Client: The target is a DUF2141 domain-containing protein from Salibacter: MVKFSNFLLLSIFSFALFGFQTGSRCDLTVKFPQLENLEGKILIKLLNEDEELVDRAIVNVKRGVPQYTFMKLKAGSYAVVAFQDLNGNKDIDKGFFGQPTEPYGFSNNVRGTFGPPSFEKQLFTLSGNKVIEVILD

The starting design is an 89-residue helical minibinder: EEEEELIKGLTEEQKAYVKELRYLVEKAFEALKDDAEIFQYYANAFKKLYKKAEKKFNKKDAPKLYKLMEKFRKIMRWLQFLLFWNRNQ

Predicted starting complex, target first:
């Protein structure tokens, strides 16, 4: 005894709903030119205008310009923050005055004198596919 | 270490500023993992003392002092970055 009717009705209805999600989505490519050290990994966070985490990534540092693409983002304002983890050795519980700081940076390549630049200065508008460069220093 | 050589070239007043700036960085570092309010207290104290030192000592007249001050400022700036980074989990 075979039941046949269920499969056709479900597939027809599901197909119509997915057509609505193909609206304006943007790809953001982040490049990290001019690295002085070609070792370790780059840790990347993408934040929205409310300073909330949207996505994150880790890329291996290679010869050339390391990069990562965040795909299918809603149009809007974002900030990127990243740093280069040179060896995964982040033991800040030991005498840290002898340890080097690690390279880091923000979108728009803004920096603060005593800490991060204001978040407003980090923000950029994404309204189509975009490529940005972030200098880690 | 180069830090020790720079310190030897300072006046006693300049050494006092270096000692206090270093202390404030150390206290901010100790608070980094556990208490953002305590961290910000020491980071703000560091900023105030750093600016006070800039008013009192000219960079051209006190190059060794400024080399130490800039080292501590860069460390404090890195600690502030780590706090910002860890906030967005």
């Amino acid at each position: 005894m075979v039941k046949f009717s269920n499969f056709l009705l479900l597939s027809i209805f599901s197909f119509a709903l997915f057509g609505f999600q193909t609206g304006s989505r943007c790809d953001l490519t982040v490049k990290f030119p001019q690295l002085e050290n070609l070792e370790g990994k780059i840790l990347i966070k993408l934040l929205n205008e409310d300073e909330e985490l949207v996505d994150r990534a880790i890329v291996n540092v290679k010869r050339g310009v390391p990069q990562y693409t965040f795909m299918k983002l809603k149009a809007g304002s974002y900030a990127v923050v990243a740093f280069q983890d040179l060896n995964g050795n982040k033991d800040i519980d030991k005498g840290f005055f002898g340890q080097p700081t690690e390279p880091y940076g923000f979108s728009n390549n803004v920096r603060g004198t005593f800490g991060p630049p204001s978040f407003e200065k980090q923000l950029f508008t994404l309204s189509g596919n975009k490529v940005i460069e972030v200098i880690l220093d | 270490e180069e830090e020790e050589e720079l310190i030897k070239g300072l006046t006693e007043e300049q050494k006092a500023y270096v000692k206090e700036l270093r202390y404030l960085v150390e206290k901010a570092f100790e608070a980094l993992k556990d208490d953002a309010e305590i961290f910000q207290y020491y980071a703000n104290a560091f900023k105030k003392l750093y600016k006070k030192a800039e008013k009192k000592f000219n960079k051209k007249d006190a190059p060794k002092l400024y080399k130490l001050m800039e080292k501590f400022r860069k460390i404090m700036r890195w600690l502030q970055f780590l706090l910002f980074w860890n906030r967005n989990q």

Where do they meet?

Consultant: The binder's fourth helix lies across target strands bearing Leu43, Lys45, Leu47, Val81, Phe83, Tyr104 and Phe106. Its second helix meets target Phe96 and Phe97, and its third meets the target loop around Phe114. Every structure and outcome here is computed, with no measurements behind it. Each variant is compared with the parent, the best design so far.

Client: Binder Asn86 has no steady target contact. Does arginine in its place strengthen binding?

Consultant: No, predicted binding matches the parent's. The arginine finds no lasting partner either, which probably explains the indifference.

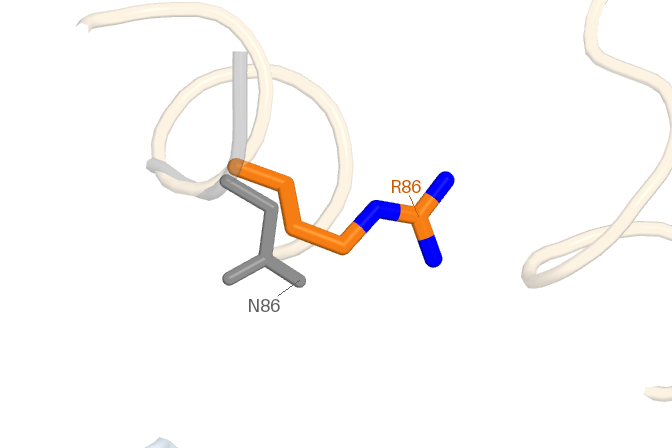
Arginine in place of Asn86, with the old side chain gray, the new one orange, and no target residue (blue in other close-ups) near enough to draw. Only one of the repeated predictions is pictured each time, with dashes for its possible hydrogen bonds; only those that persist from model to model count as bonds in the text.

Client: Binder Phe46 rests against target Phe114. Is leucine in its place likely to be harmful?

Consultant: Yes, likely harmful. Leucine still touches Phe114, while binder Val25 and Glu26 lose target Phe97, and binder Arg73 loses its hydrogen bond to target Thr113. The cost may come from those indirect shifts.

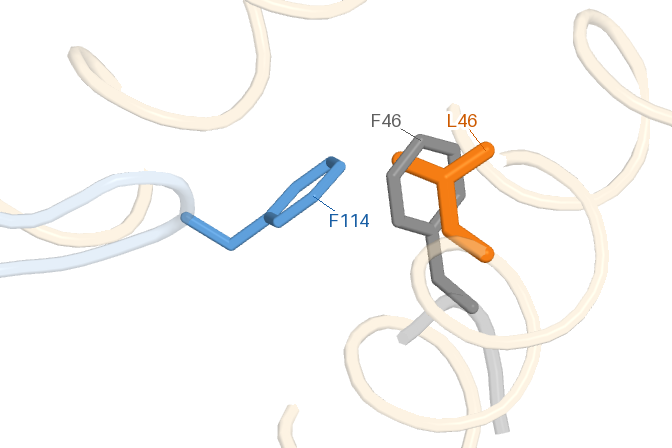
Leucine in place of Phe46, beside target Phe114.

Client: Binder Arg22 and Glu26 touch target Phe97, while binder Arg73 contacts target Thr113 and Phe114. If I introduce threonine, alanine and serine, respectively, does binding go down?

Consultant: Yes, it is predicted to drop. Threonine reaches target Phe96 and Phe97, but alanine only grazes Phe96, and serine only grazes Phe114. The shorter side chains may cover these rings too thinly, though no single edit can be blamed.

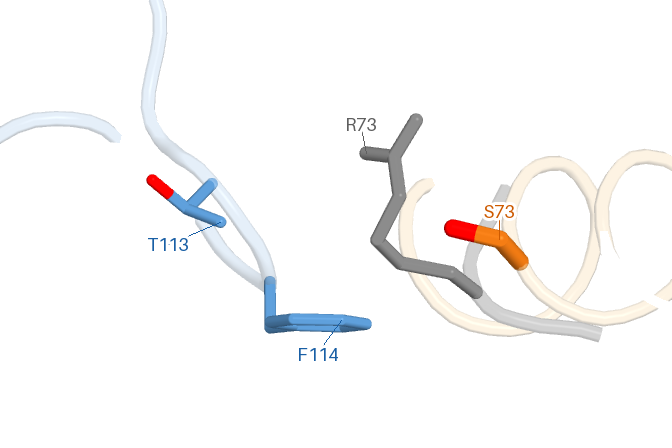
Serine in place of Arg73, near target Thr113 and Phe114.

Client: Take glutamate in place of Arg73, phenylalanine in place of Arg77 and tryptophan in place of Phe81. These binder arginines hydrogen-bond to target Thr113 and Tyr104, respectively, and binder Phe81 nestles among target Val81, Phe83, Tyr104 and Phe106. Good idea or bad?

Consultant: Bad idea; predicted binding falls sharply. No reliable bound arrangement emerges, so there are no contacts to interpret. Tryptophan might crowd its pocket, but the effects can't be separated.

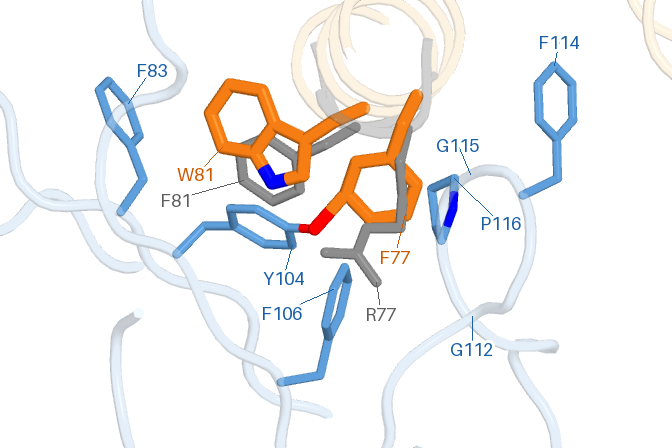
Tryptophan in place of Phe81 and phenylalanine in place of Arg77, with target Phe83, Tyr104, Phe106 and Phe114.

Client: Binder Glu26 touches target Phe97. Does tyrosine in its place bring stronger binding?

Consultant: No, modelled binding weakens. Tyrosine lies against both target Phe96 and Phe97, which looks attractive, so the contacts don't explain the loss.

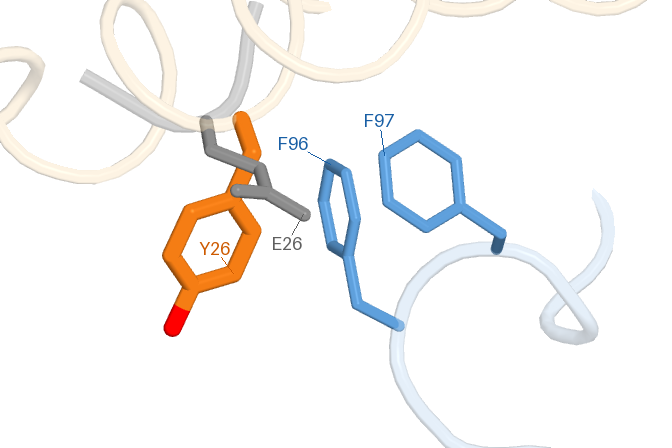
Tyrosine in place of Glu26, beside target Phe96 and Phe97.

Client: Consider aspartate in place of Phe29, threonine in place of Lys47 and leucine in place of Gln89. Binder Phe29 touches target Ile92 and Phe96, Lys47 touches target Phe114, and Gln89 brushes target Lys45, Leu53 and Arg56. Is that likely to be harmful?

Consultant: Yes, likely very harmful. Aspartate forms a salt bridge with target Lys94 and leucine's backbone bonds to target Arg56, but threonine loses contact. Binder Val25 and Ile75 also leave target Phe96, suggesting that the new polar links don't repay the lost hydrophobic packing.

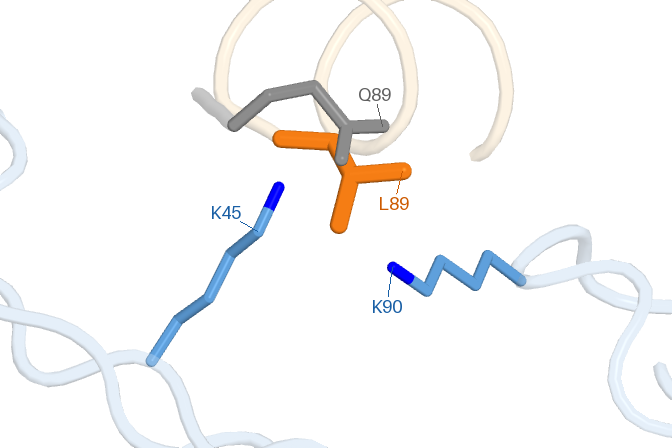
Leucine in place of Gln89, near target Lys45 and Lys90, with the old binder laid onto the new pose.

Client: Binder Arg77 contacts target Tyr104 and the Phe114 loop; Trp78 meets target Thr101, Glu102 and Tyr104; and Phe84 meets target Leu47, Val81, Phe106 and Pro116. If I introduce tyrosine, phenylalanine and valine, respectively, does binding go down?

Consultant: Yes, the prediction drops steeply. Tyrosine bonds to the target's Thr113 backbone and phenylalanine keeps the tryptophan's partners, but valine retains only Pro116. Lost bulk at binder position 84 is a plausible cause, though it isn't isolated.

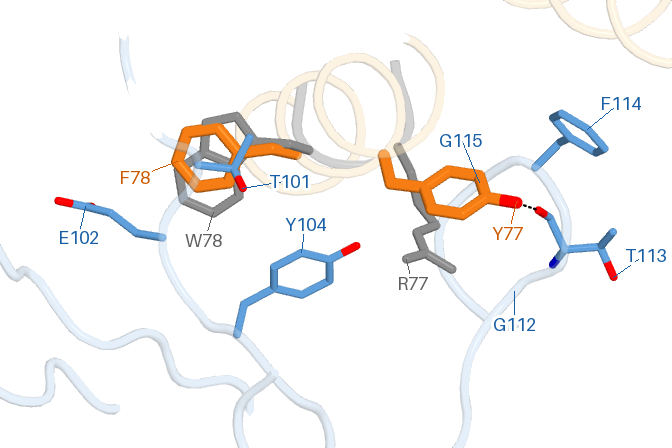
Tyrosine in place of Arg77 and phenylalanine in place of Trp78, with target Thr101, Glu102, Tyr104 and Thr113.

Client: What about arginine in place of Lys71, isoleucine in place of Leu79 and leucine in place of Phe81? Binder Lys71 skims target Phe97, Leu79 touches target Phe96, and Phe81 fills its largely aromatic pocket. Good idea or bad?

Consultant: Bad idea; computed binding drops. Arginine makes no stable contact, isoleucine keeps Phe96, and leucine holds only target Tyr104. Poorer contact with the pocket may contribute.

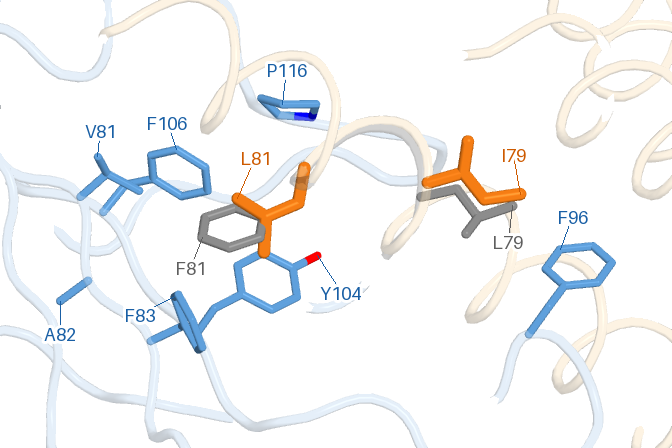
Leucine in place of Phe81 and isoleucine in place of Leu79, with target Phe83, Phe96, Tyr104 and Phe106.

Client: Back to binder Phe46, against target Phe114. Does glutamate in its place strengthen binding?

Consultant: No, predicted binding stays about level. Glutamate lets go of Phe114, so that contact seems dispensable. Why leucine fares worse isn't clear from the contacts.

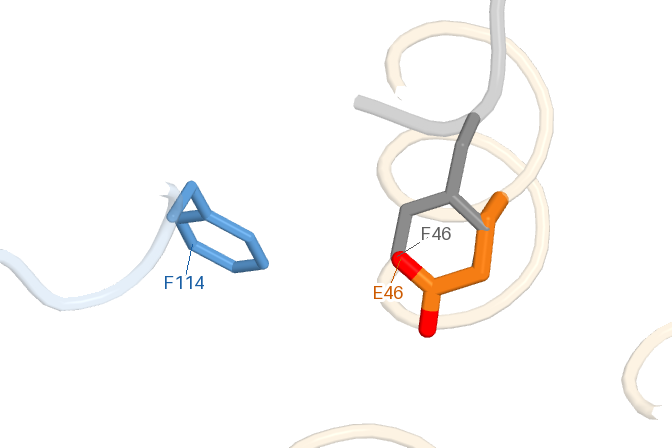
Glutamate in place of Phe46, near target Phe114.

Client: Binder Arg73 hydrogen-bonds to the target's Thr113 backbone and lies against Thr113 and Phe114. Is leucine in its place likely to be harmful?

Consultant: No, likely beneficial, and this becomes the parent. Leucine sits against Phe114, binder Arg77 takes over the Thr113 bond, and binder Gln80 bonds to Phe114's backbone. Arg77 also leaves target Tyr104 and the like-charged Arg111. Leucine probably suits the ring while its neighbors satisfy the loop's backbone.

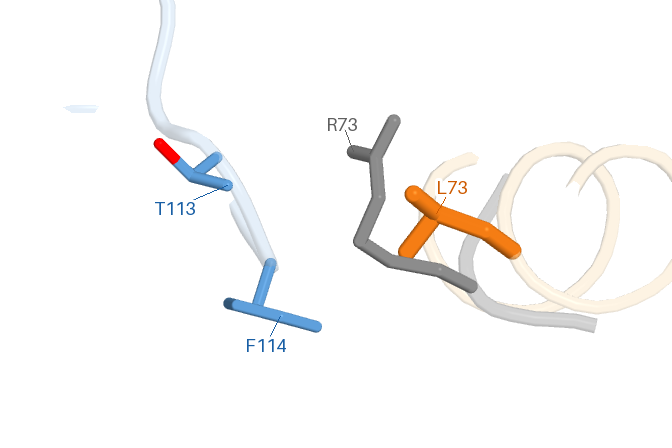
Leucine in place of Arg73, beside target Thr113 and Phe114.

Client: Binder Glu3 has no regular contact, Phe81 occupies its pocket, and Asn88 touches target Leu47 and bonds to target Lys45 and Glu51. If I introduce glycine, lysine and histidine, respectively, does binding go down?

Consultant: Yes, predicted binding plunges, and the binder's placement becomes uncertain. Burying lysine's charge in a hydrophobic pocket would be costly, though the other edits may contribute.

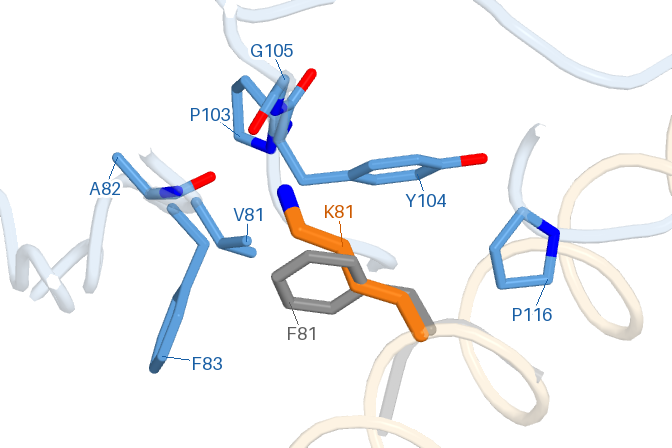
Lysine in place of Phe81, laid onto the parent's pose, among target Val81, Phe83 and Tyr104.

Client: Binder Trp85 covers target Leu43, Ile44, Lys45, Val81 and Phe83, with a backbone bond to Lys45. Leucine in its place: good idea or bad?

Consultant: Bad idea; expected binding falls heavily, with no trustworthy complex. This lone edit suggests that tryptophan's broad ring anchors the helix across strands that leucine cannot span.

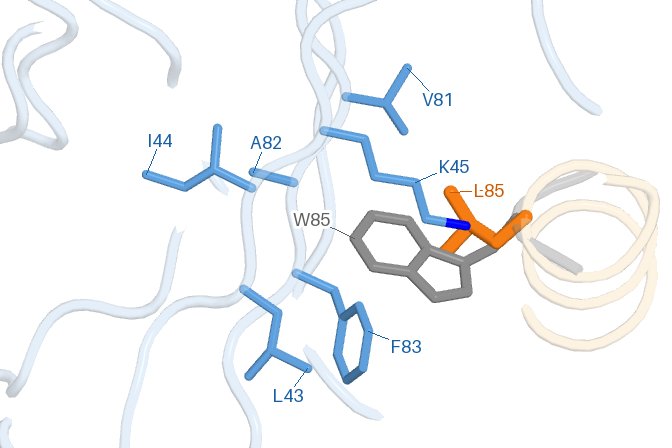
Leucine in place of Trp85, laid onto the parent's pose, with target Leu43, Lys45, Val81 and Phe83.

Client: Take serine in place of Ala36, glutamine in place of Arg77 and isoleucine in place of Asn88. Binder Ala36 has no steady partner, Arg77 bonds to target Thr113, and Asn88 contacts target Lys45, Leu47 and Glu51. Does binding strengthen?

Consultant: Yes, stronger binding is predicted, and all three edits carry forward. Serine stays clear of the target, and glutamine keeps the Thr113 bond without a charge. Isoleucine gives up Glu51 but retains the Lys45 backbone bond and nestles against Lys45, Leu47 and Leu53. That hydrophobic fit may help, though the credit can't be divided.

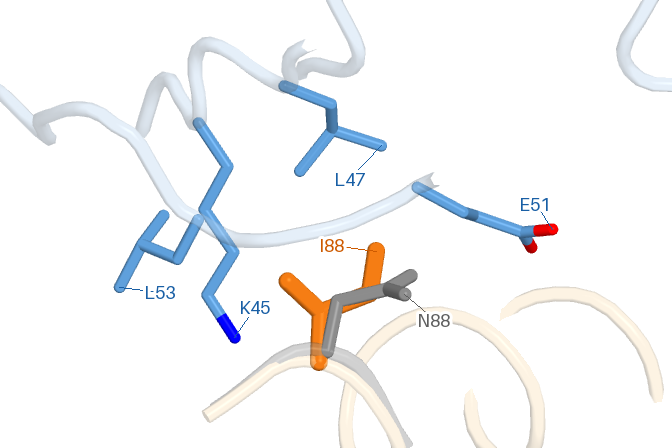
Isoleucine in place of Asn88, among target Lys45, Leu47, Glu51 and Leu53.

Client: Binder Phe29 now touches target Phe96, Lys71 leans on target Phe97 and bonds to its backbone, and Phe84 meets target Val81, Phe106 and Pro116. Are alanine, methionine and tyrosine, respectively, likely to be harmful?

Consultant: No, likely beneficial, so all three join the parent. Alanine still touches Phe96, while methionine has no lasting contact. Tyrosine keeps the ring's partners and hydrogen-bonds to target Glu51, which loses its salt bridge with binder Arg87. The added hydroxyl is an appealing explanation, but it isn't tested alone.

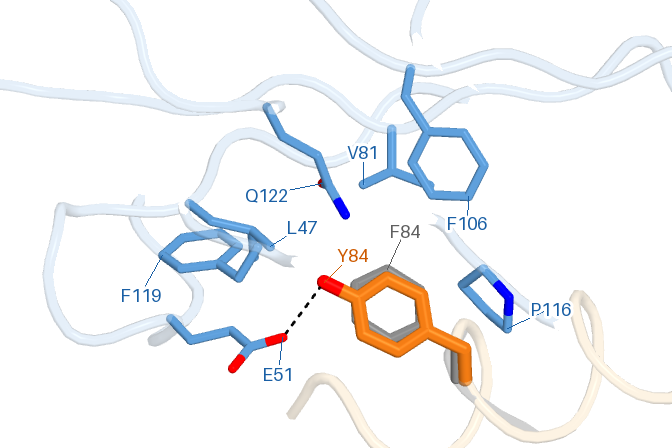
Tyrosine in place of Phe84, with target Glu51, Val81, Phe106 and Pro116.

Client: Binder Gln77 bonds to target Thr113, Trp85 spans the strands, and Arg87 now lacks a partner. If I introduce leucine, histidine and glutamate, respectively, does binding go down?

Consultant: Yes, modelled binding drops greatly. Leucine trades the hydrogen bond for contact with target Phe114 and Gly115, and glutamate stays unpaired. Histidine keeps only target Lys45 and Phe83, consistent with a need for tryptophan's breadth.

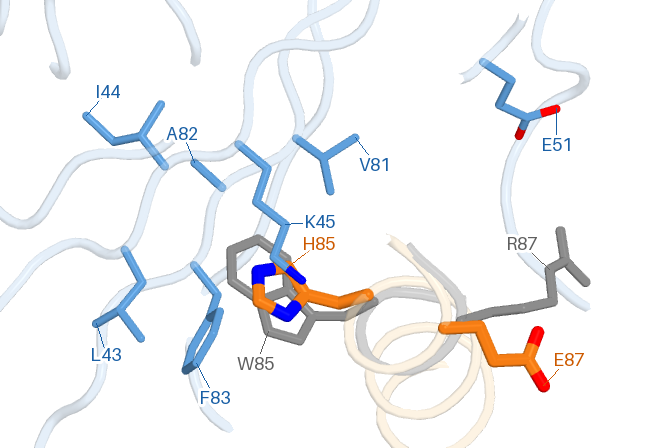
Histidine in place of Trp85 and glutamate in place of Arg87, with target Leu43, Lys45, Glu51 and Phe83.

Client: Binder Phe81 still meets target Val81, Phe83, Tyr104 and Phe106. Serine in its place: good idea or bad?

Consultant: Bad idea; predicted affinity drops. Serine reaches only Tyr104, and a small polar group probably leaves this hydrophobic pocket poorly filled.

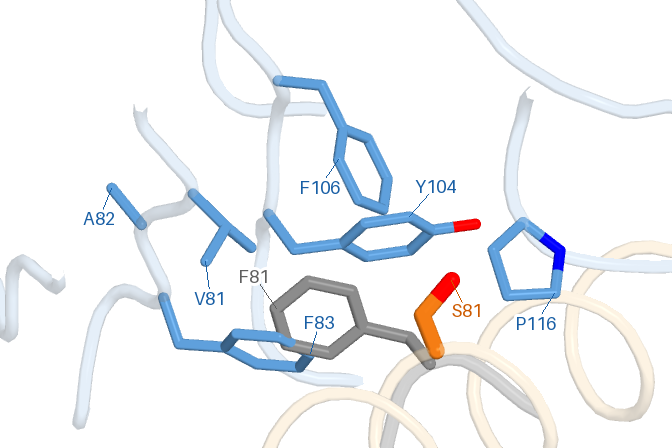
Serine in place of Phe81, among target Val81, Phe83, Tyr104 and Phe106.

Client: Binder Ile75 touches target Phe96; Trp78 meets target Phe83, Thr101, Glu102 and Tyr104; and Ile88 meets target Lys45, Leu47 and Leu53. Do glutamine, lysine and threonine, respectively, bring stronger binding?

Consultant: No, computed binding weakens greatly. Glutamine merely brushes target Phe97, lysine touches only Phe96 and Thr101, and threonine adds a bond to Lys45 but loses Leu53. Together, these polar replacements probably sacrifice too much hydrophobic contact.

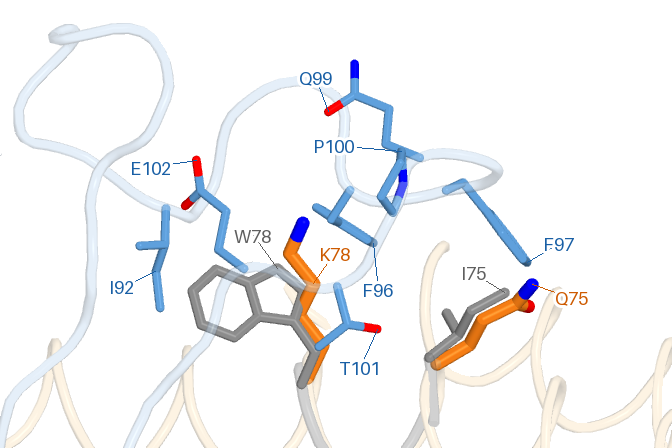
Lysine in place of Trp78 and glutamine in place of Ile75, with target Phe96, Phe97, Thr101 and Glu102.

Client: Consider threonine in place of Gln77, phenylalanine in place of Trp78 and valine in place of Phe81. Binder Gln77 bonds to target Thr113, and both binder rings touch target Phe83 and Tyr104. Is that likely to be harmful?

Consultant: No, likely neutral, so the parent stays. Threonine bonds to the target's Phe114 backbone, and phenylalanine keeps the tryptophan's partners while adding target Ile92. Valine contacts target Phe83, Tyr104, Phe106 and Pro116. A smaller hydrophobic residue can apparently serve there, at least with these neighbors.

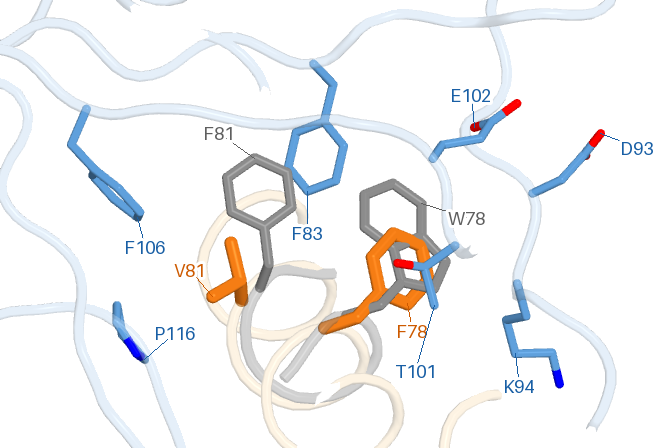
Phenylalanine in place of Trp78 and valine in place of Phe81, with target Phe83, Thr101, Phe106 and Pro116.

Client: Which design comes out best?

Consultant: The one with binder Ala29, Ser36, Met71, Leu73, Gln77, Tyr84 and Ile88. It is predicted to bind far better than the start, with a confidently modelled interface: EEEEELIKGLTEEQKAYVKELRYLVEKAAEALKDDSEIFQYYANAFKKLYKKAEKKFNKKDAPKLYKLMEMFLKIMQWLQFLLYWNRIQ

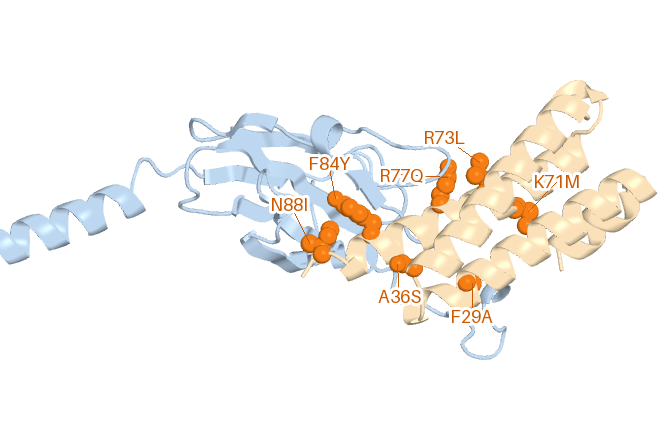
The final complex, with the target pale blue, the binder pale orange and side chains that differ from the start as orange spheres.

Client: What does this target want from a binder?

Consultant: The predictions favor a hydrophobic face on the fourth helix, edged with hydrogen bonds. On the binder, keep Trp85 across the target strands, an aromatic at 78, and a hydrophobic side chain that reaches around the pocket at 81. Phenylalanine fits there, and valine passes in one combination.

They also favor binder Leu73 against target Phe114 and, from combined edits, Tyr84 reaching target Glu51, Ile88 beside target Leu47 and Leu53, and an uncharged hydrogen-bonding residue at binder position 77. Keep target Phe96 and Phe97 covered, as binder Ile75 and Phe72 do.

Avoid shrinking binder Trp85 or putting polar residues at 81, and be wary of charge at 29 or 78 and a small residue at 84. Extra contacts alone, as with binder Tyr26, don't guarantee better predicted binding.